# Side-chain preferences of a minibinder against a DUF1474 family protein

The target is a DUF1474 family protein, represented by this sequence: MANLRDLKKEIDYRLEELVFDCDMTIYFRPDKEKEIFAIMQEGVELRNELYHKANNPVEPNNASLVRKYYAAFHQEMVDAYGKLFEKLSALHD

The starting minibinder has this sequence: MRKKQKELLELFLKFRKAAHKFIAAVKHNPGAIPAALAELREVVEEVKREFGGDPELAALLDRLEASAGNIEEFEKQKKKVFRALLRRVLAQ

Predicted starting complex, target first:
């Protein structure tokens, strides 16, 4: 909880990285614009989900479980954005 | 995703296209600069209309247009506008 602002900054930073990579990919592959825009949309949906989860930890009155929740949350965030980056990478052929 | 977020994300893409077209003209096709700049200014006006009452974003857009004569500064200002605009899209 002490770093909730920092967690939200990281959620947005990773989305920005995805969106900037999507932007670059559209520049080189304008024929894939629809598919890449869909990835951007998935990224925004993921960001909205992560914000909701960040604001609603399980067992908020147990500091040890809250710390574990946010450690597991971070890996979930990394993995979820990673899947979107892989999806984008596949469009390069 | 909310309908409004999707509409604003589409405007974000339109802005990116205009900005990249202008950069490409400056770097590779000087004859296209006037047309690319006119298109960029038109999209900037569309963004200002959508986010009316947002003086911080308007100031960033003004600084971007003022930097049109210096491509290195323009690219720097473009990144600032990209981030600011995307964050406003996300806030919807």
């Amino acid at each position: 909880m002490a770093n909730l602002r920092d967690l939200k900054k990281e959620i947005d930073y990773r989305l920005e990285e995805l969106v900037f990579d999507c932007d670059m990919t559209i520049y080189f592959r304008p024929d894939k614009e629809k598919e890449i825009f869909a990835i951007m949309q998935e990224g925004v949906e993921l960001r909205n989900e992560l914000y909701h989860k960040a604001n609603n930890p399980v067992e908020p009155n147990n500091a040890s479980l809250v710390r574990k929740y946010y450690a597991a949350f971070h890996q979930e965030m990394v993995d979820a954005y990673g899947k979107l980056f892989e999806k984008l990478s596949a469009l390069h052929d | 995703m909310r309908k409004k977020q999707k509409e604003l994300l589409e405007l974000f893409l339109k802005f990116r296209k205009a900005a990249h077209k202008f950069i490409a003209a400056v770097k590779h096709n000087p004859g296209a600069i006037p047309a690319a700049l006119a298109e960029l200014r038109e999209v900037v006006e569309e963004v200002k209309r959508e986010f009316g009452g947002d003086p911080e974003l308007a100031a960033l857009l003004d600084r971007l247009e003022a930097s049109a004569g210096n491509i290195e500064e323009f690219e720097k200002q473009k990144k600032k506008v990209f981030r600011a605009l995307l964050r406003r899209v996300l806030a919807q």

Every structure and binding outcome described here comes from computational prediction rather than measurement.

## Contacts around target V44, R47 and N48

The first candidate carries Q5I in helix 1 of the binder, and the predicted outcome for engagement of the target is a large loss. In the parent sequence, Q5 forms a hydrogen bond with target N48. Isoleucine has no side-chain group that could make this bond, which may explain the result, although the candidate cannot be placed reliably enough to inspect its contacts. Glutamine is retained.

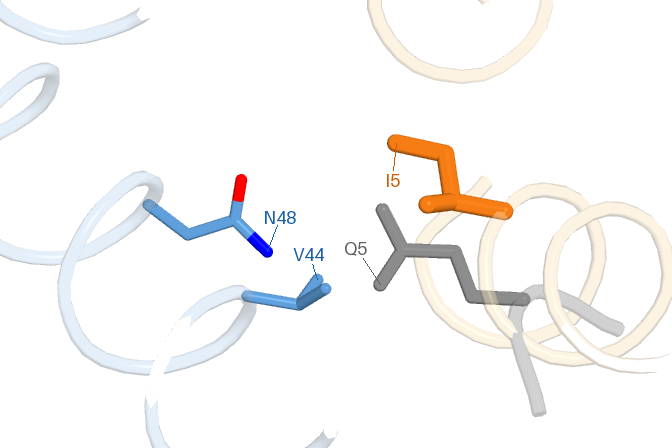
The Q5I site is shown with the old side chain in gray, the new one in orange, and target V44 and N48 in blue. These views use one predicted model apiece and draw its polar contacts as dashes; the description keeps to bonds found in a majority of the models.

The L90H change, in helix 4, is predicted to hurt binding severely. The parent leucine lies against target L15, V44 and R47, and its backbone forms a hydrogen bond with R47. With histidine, no convincing bound arrangement emerges. A bulky polar ring is plausibly hard to accommodate in this partly hydrophobic site, and the mutation is dropped.

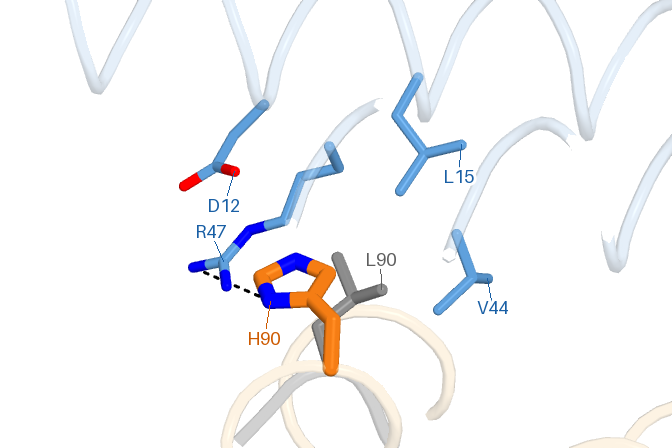
Binder mutation L90H is shown with target D12, L15, V44 and R47.

## The surface around target F20 and D23

In terms of predicted binding, F82E leaves the binder on par with the parent sequence. This helix 4 phenylalanine rests against target F20, whereas glutamate gives up that contact and brings a negative charge near target D23. New packing appears elsewhere, between binder Q5, K17 and H20 and target V44, E33 and Y27, respectively, and may offset the local cost. The parent sequence is unchanged.

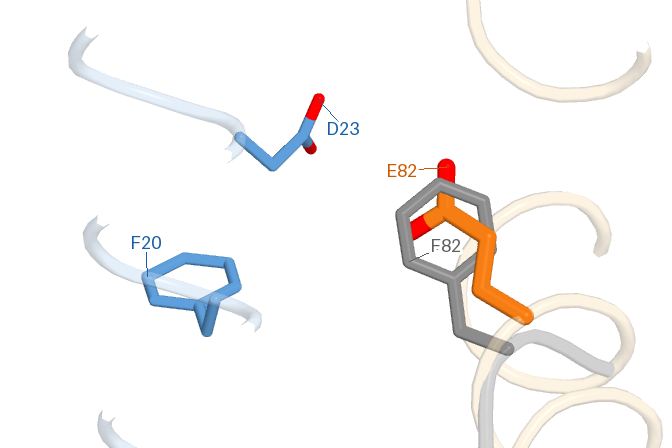
Binder mutation F82E is shown beside target F20 and D23.

For R16K, in helix 1, modelled binding holds. Arginine lies against target D23 and forms a salt bridge with it. Lysine reproduces both interactions and adds a hydrogen bond to the backbone of target V19, while binder K17 gains contact with target E33. The two cationic side chains appear interchangeable in this setting, and the mutation is not carried forward.

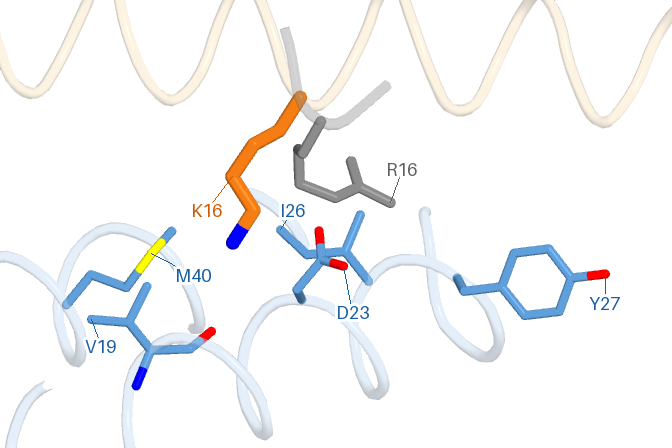
Binder mutation R16K is shown among target V19, D23, I26, Y27 and M40.

The computed outcome of F82K for engagement of the target is essentially no change. Lysine, whose charge sits at the end of a long aliphatic chain, preserves the contact that phenylalanine makes with target F20 and adds a salt bridge to target D23. The added charge pair brings no evident advantage, so F82 stays.

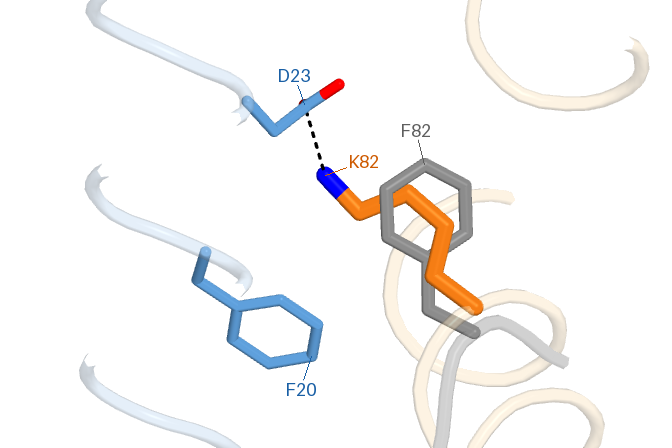
Target F20 and D23 are drawn next to binder mutation F82K.

The F82I change is predicted to be neutral for binding. Isoleucine takes over the packing against target F20, and binder K17 again meets target E33. Since aromatic, aliphatic, acidic and basic residues all fare similarly, position 82 seems to contribute little that depends on side-chain identity. The parent sequence keeps phenylalanine.

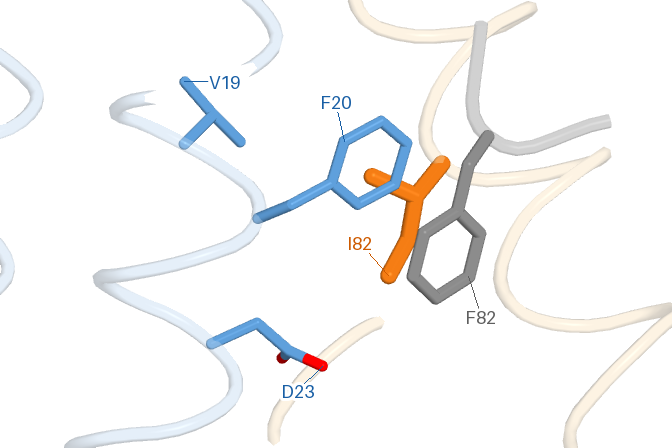
Binder mutation F82I is shown with target V19, F20 and D23.

## The binder's terminal regions

With respect to binding the target, M1R is expected to make the binder inferior to the parent sequence. Methionine, in the N-terminal loop, lies across target Q41, V44 and E45 and forms a backbone hydrogen bond with E45. Arginine makes no persistent contact with the target, despite the possibility of pairing with that glutamate. The surface may be better suited to a flexible, nonpolar side chain, and M1 is retained.

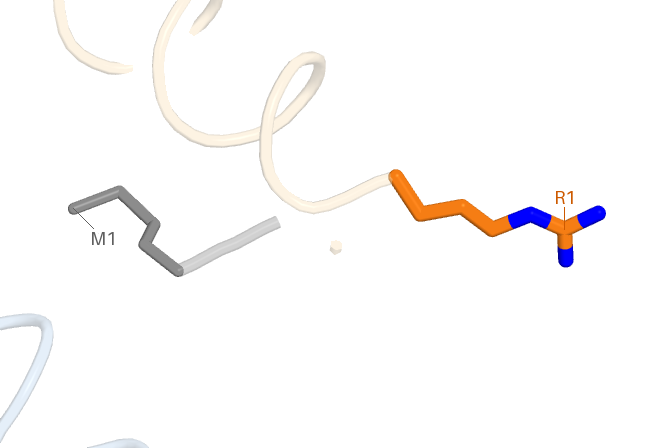
Binder mutation M1R is shown with the parent binder superimposed on the new pose and no target residue near enough to be drawn.

With L90K, predicted binding worsens sharply. Where leucine sits against target L15, V44 and R47, lysine would bring a positive charge beside two hydrophobic residues and an arginine. Both the cost of shedding water and charge repulsion could contribute, but this remains an inference because the candidate has no dependable pose. It is not carried forward.

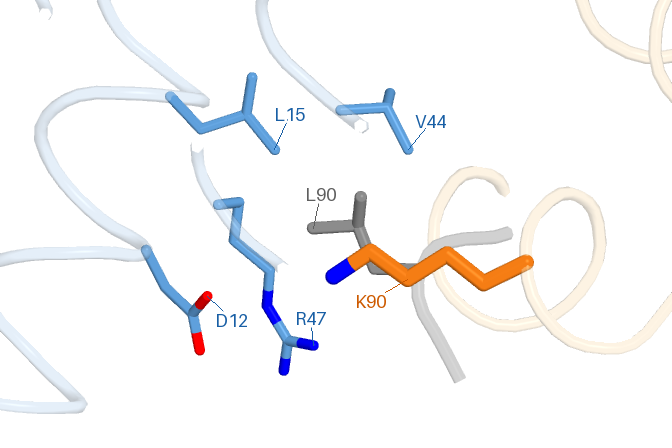
Target D12, L15, V44 and R47 are drawn around binder mutation L90K.

The modelled outcome of Q5S for engagement of the target is a large loss. Glutamine's hydrogen bond to target N48 disappears, and serine finds no stable partner. The backbone hydrogen bond from binder L90 to target R47 is also lost. Taken with Q5I, this suggests that position 5 needs both a polar group and enough length to deliver it. Q5 remains in the parent sequence.

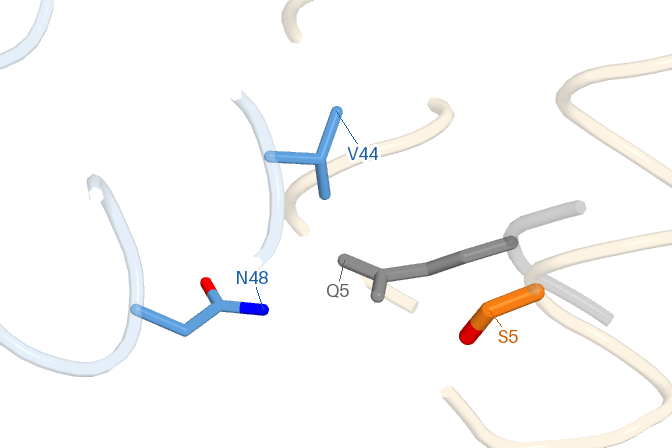
Binder mutation Q5S is shown with target V44 and N48.

## Along the target helix from L15 to Y27

The L86W change, in helix 4, is predicted to hurt binding. Leucine fits against target E16 and V19, and tryptophan keeps both contacts while reaching target L15. Although binder Q5 also gains contact with target V44, binder F12, R83 and L90 lose their packing against target V19, F20 and V44, respectively. The large indole ring seems to extend its own reach at the expense of its neighbors, and leucine is kept.

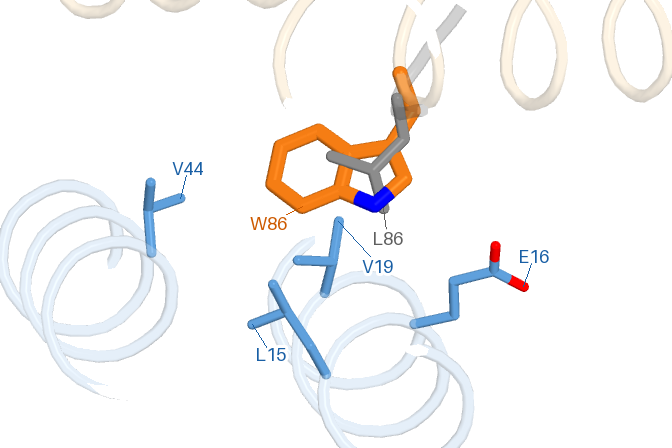
Binder mutation L86W is shown among target L15, E16, V19 and V44.

In terms of computed binding, H20N leaves the binder level with the parent sequence. Histidine at this helix 1 position forms a hydrogen bond with target D23, and the asparagine amide can serve the same purpose. The bond is preserved and binder Q5 gains contact with target V44, consistent with a conservative exchange. The parent sequence retains H20.

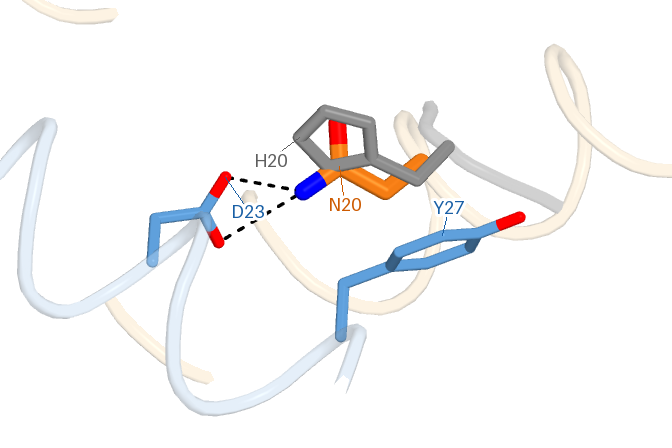
Binder mutation H20N is shown beside target D23 and Y27.

For F12R, also in helix 1, predicted binding improves greatly. Phenylalanine rests against target V19, whereas arginine forms a salt bridge with target D23. The surrounding contacts shift as well. Binder L13 meets target E33 and binder R16 gains a hydrogen bond to the backbone of D23, while binder H20 loses its bond to D23 and binder R83 leaves target F20. The long, positively charged side chain probably succeeds because it is well placed to reach the aspartate. F12R is carried forward, and this candidate becomes the parent sequence.

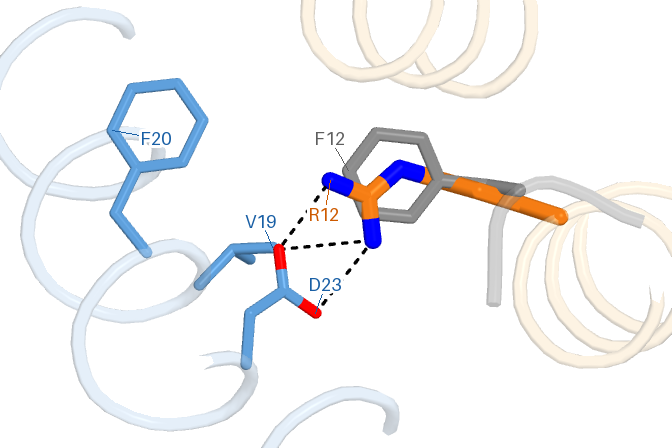
Binder mutation F12R is shown with target V19, F20 and D23.

## Hydrophobic surfaces on either side of target V44

The predicted outcome of L90R for engagement of the target is a large loss relative to the new parent sequence. Leucine still contacts target L15, V44 and R47 in the parent, but the arginine candidate has no trustworthy bound pose. Histidine, lysine and arginine thus behave alike, suggesting that long or bulky basic side chains are poorly tolerated near target R47. L90 is retained.

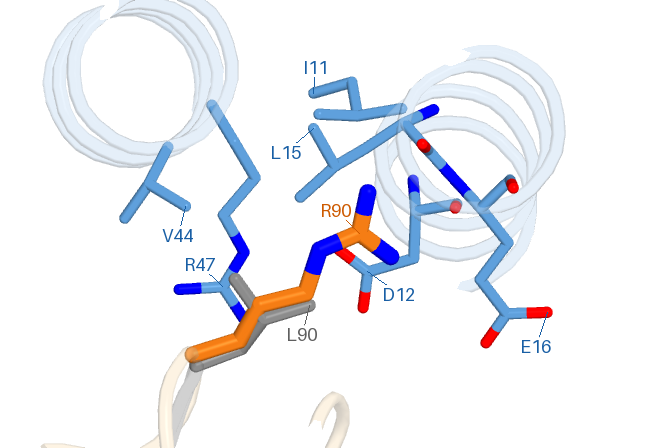
The L90R candidate is superimposed on the parent's pose, with target I11, D12, L15, E16, V44 and R47 drawn.

The L9M change, in helix 1, hurts modelled binding. In the current parent sequence, leucine nestles against target F37, M40 and Q41. Methionine keeps the first two contacts and exchanges Q41 for V44, while binder H20 gains contact with target Y27. These contacts do not clearly explain the loss, though the more flexible methionine may be costlier to hold in place. The mutation is dropped.

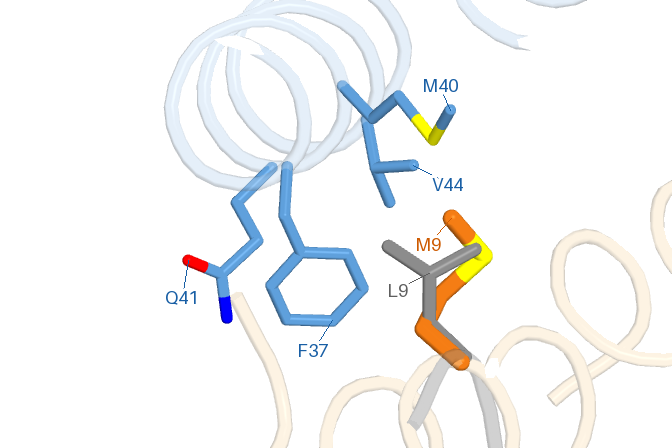
Binder mutation L9M is shown among target F37, M40, Q41 and V44.

## The middle of binder helix 1

With respect to binding the target, R12H is expected to make the binder far inferior to the parent sequence. The salt bridge to target D23 is lost, and histidine only grazes target V19. Binder L13 separates from target E33, and binder R16 loses both its packing on target I26 and its bond to the D23 backbone. New contacts from binder L9 to target V44 and from binder H20 to D23 evidently do not compensate. Histidine is shorter than arginine and mostly uncharged at neutral pH, supporting the inference that reach and charge matter here. R12 stays.

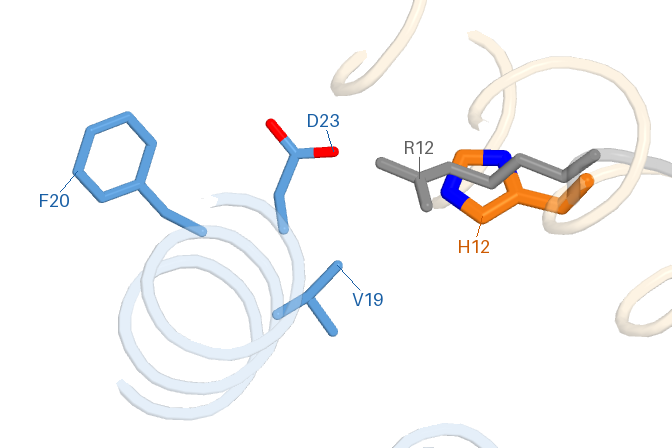
Target V19, F20 and D23 are drawn next to binder mutation R12H.

With L9V, predicted binding worsens severely. The parent leucine spans target F37, M40 and Q41, whereas the valine candidate cannot be positioned with confidence. Valine is shorter and less favorable in a helix, either of which could matter. Alongside L9M, the result suggests that hydrophobicity alone is insufficient and that the site prefers leucine's shape. L9 is kept.

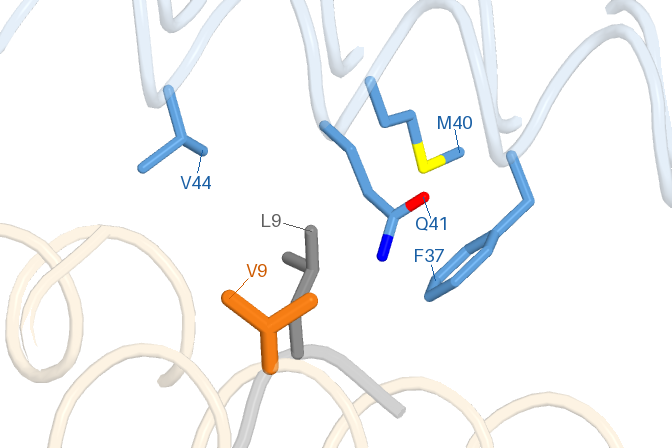
Binder mutation L9V is shown with target F37, M40, Q41 and V44.

## The flanks of the interface near target R47 and I26

The computed outcome of L90G for engagement of the target is no appreciable change. Glycine gives up leucine's packing against target L15, V44 and R47 but preserves the backbone hydrogen bond to R47. Other binder residues take up the vacated contacts, with L86 reaching target L15 and both Q5 and V89 meeting target V44. The losses with histidine, lysine and arginine therefore probably reflect what those side chains introduce more than the absence of leucine. The parent sequence keeps L90.

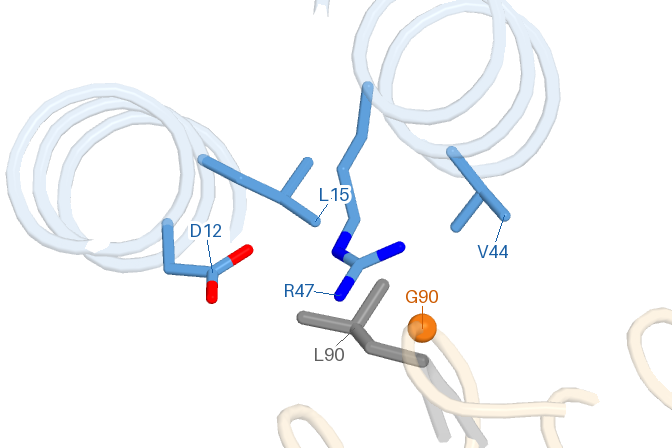
Binder mutation L90G is shown with target D12, L15, V44 and R47.

The R16L change is predicted to help binding. Leucine forfeits arginine's salt bridge to target D23 and its hydrogen bond to that residue's backbone, but still lies against target D23 and I26. Farther along helix 1, binder H20 and I23 both gain contact with target Y27. With binder R12 already pairing with D23, a second positive charge may be dispensable, and a compact hydrophobic residue may let the helix settle against I26 and Y27. R16L is carried forward.

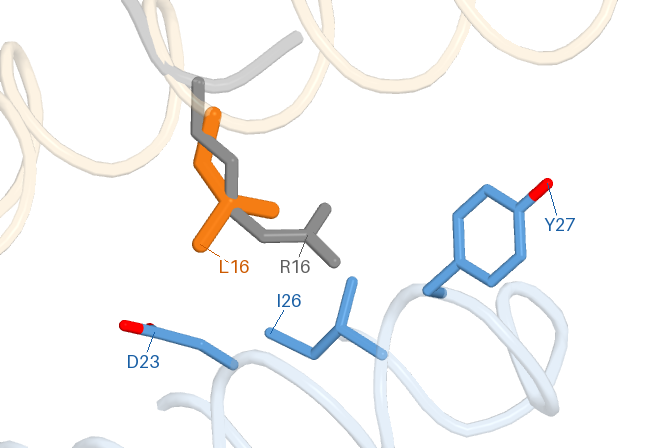
Binder mutation R16L is shown beside target D23, I26 and Y27.

## The interface as a whole

The best design overall is F12R+R16L, which is predicted to bind far better than the starting design and has a confidently modelled interface.

Its sequence is: MRKKQKELLELRLKFLKAAHKFIAAVKHNPGAIPAALAELREVVEEVKREFGGDPELAALLDRLEASAGNIEEFEKQKKKVFRALLRRVLAQ

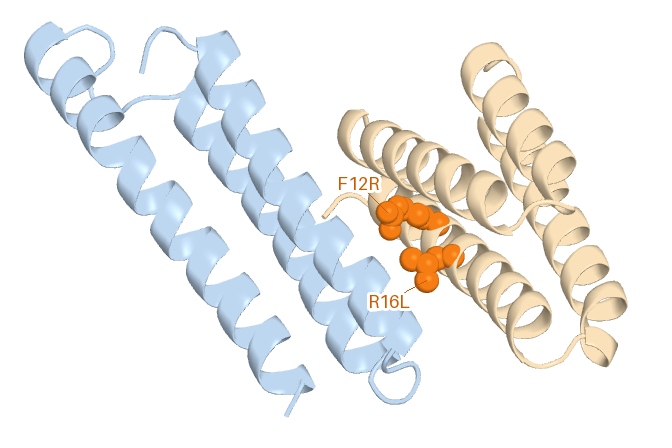
The whole final complex is shown with the target in pale blue, the binder in pale orange, and the side chains introduced by F12R+R16L as orange spheres.

The predictions favor a binder whose helix 1 combines a well-placed positive charge with closely fitted hydrophobic residues. Arginine at position 12, paired with target D23, gives the largest gain, and both phenylalanine and histidine fare far worse. With that arginine present, position 16 does better as leucine against target D23 and I26, accompanied by packing of binder H20 and I23 on target Y27. Position 9 prefers leucine to methionine or valine against target F37, M40 and Q41. Position 5 prefers glutamine, which reaches target N48, to isoleucine or serine, and position 1 prefers methionine to arginine. Binder E10, L13 and K17 add contacts around target E33 and F37, although their preferences are untested.

On helix 4, the predictions favor leucine over the bulkier tryptophan at position 86, facing target E16 and V19. Binder R87 forms a salt bridge with target E16 and binder K79 rests on target F20, but neither is varied. Position 82 tolerates every substitution tried. Position 90 accepts leucine or glycine, both of which preserve the backbone hydrogen bond to target R47, whereas the predictions argue strongly against histidine, lysine or arginine there.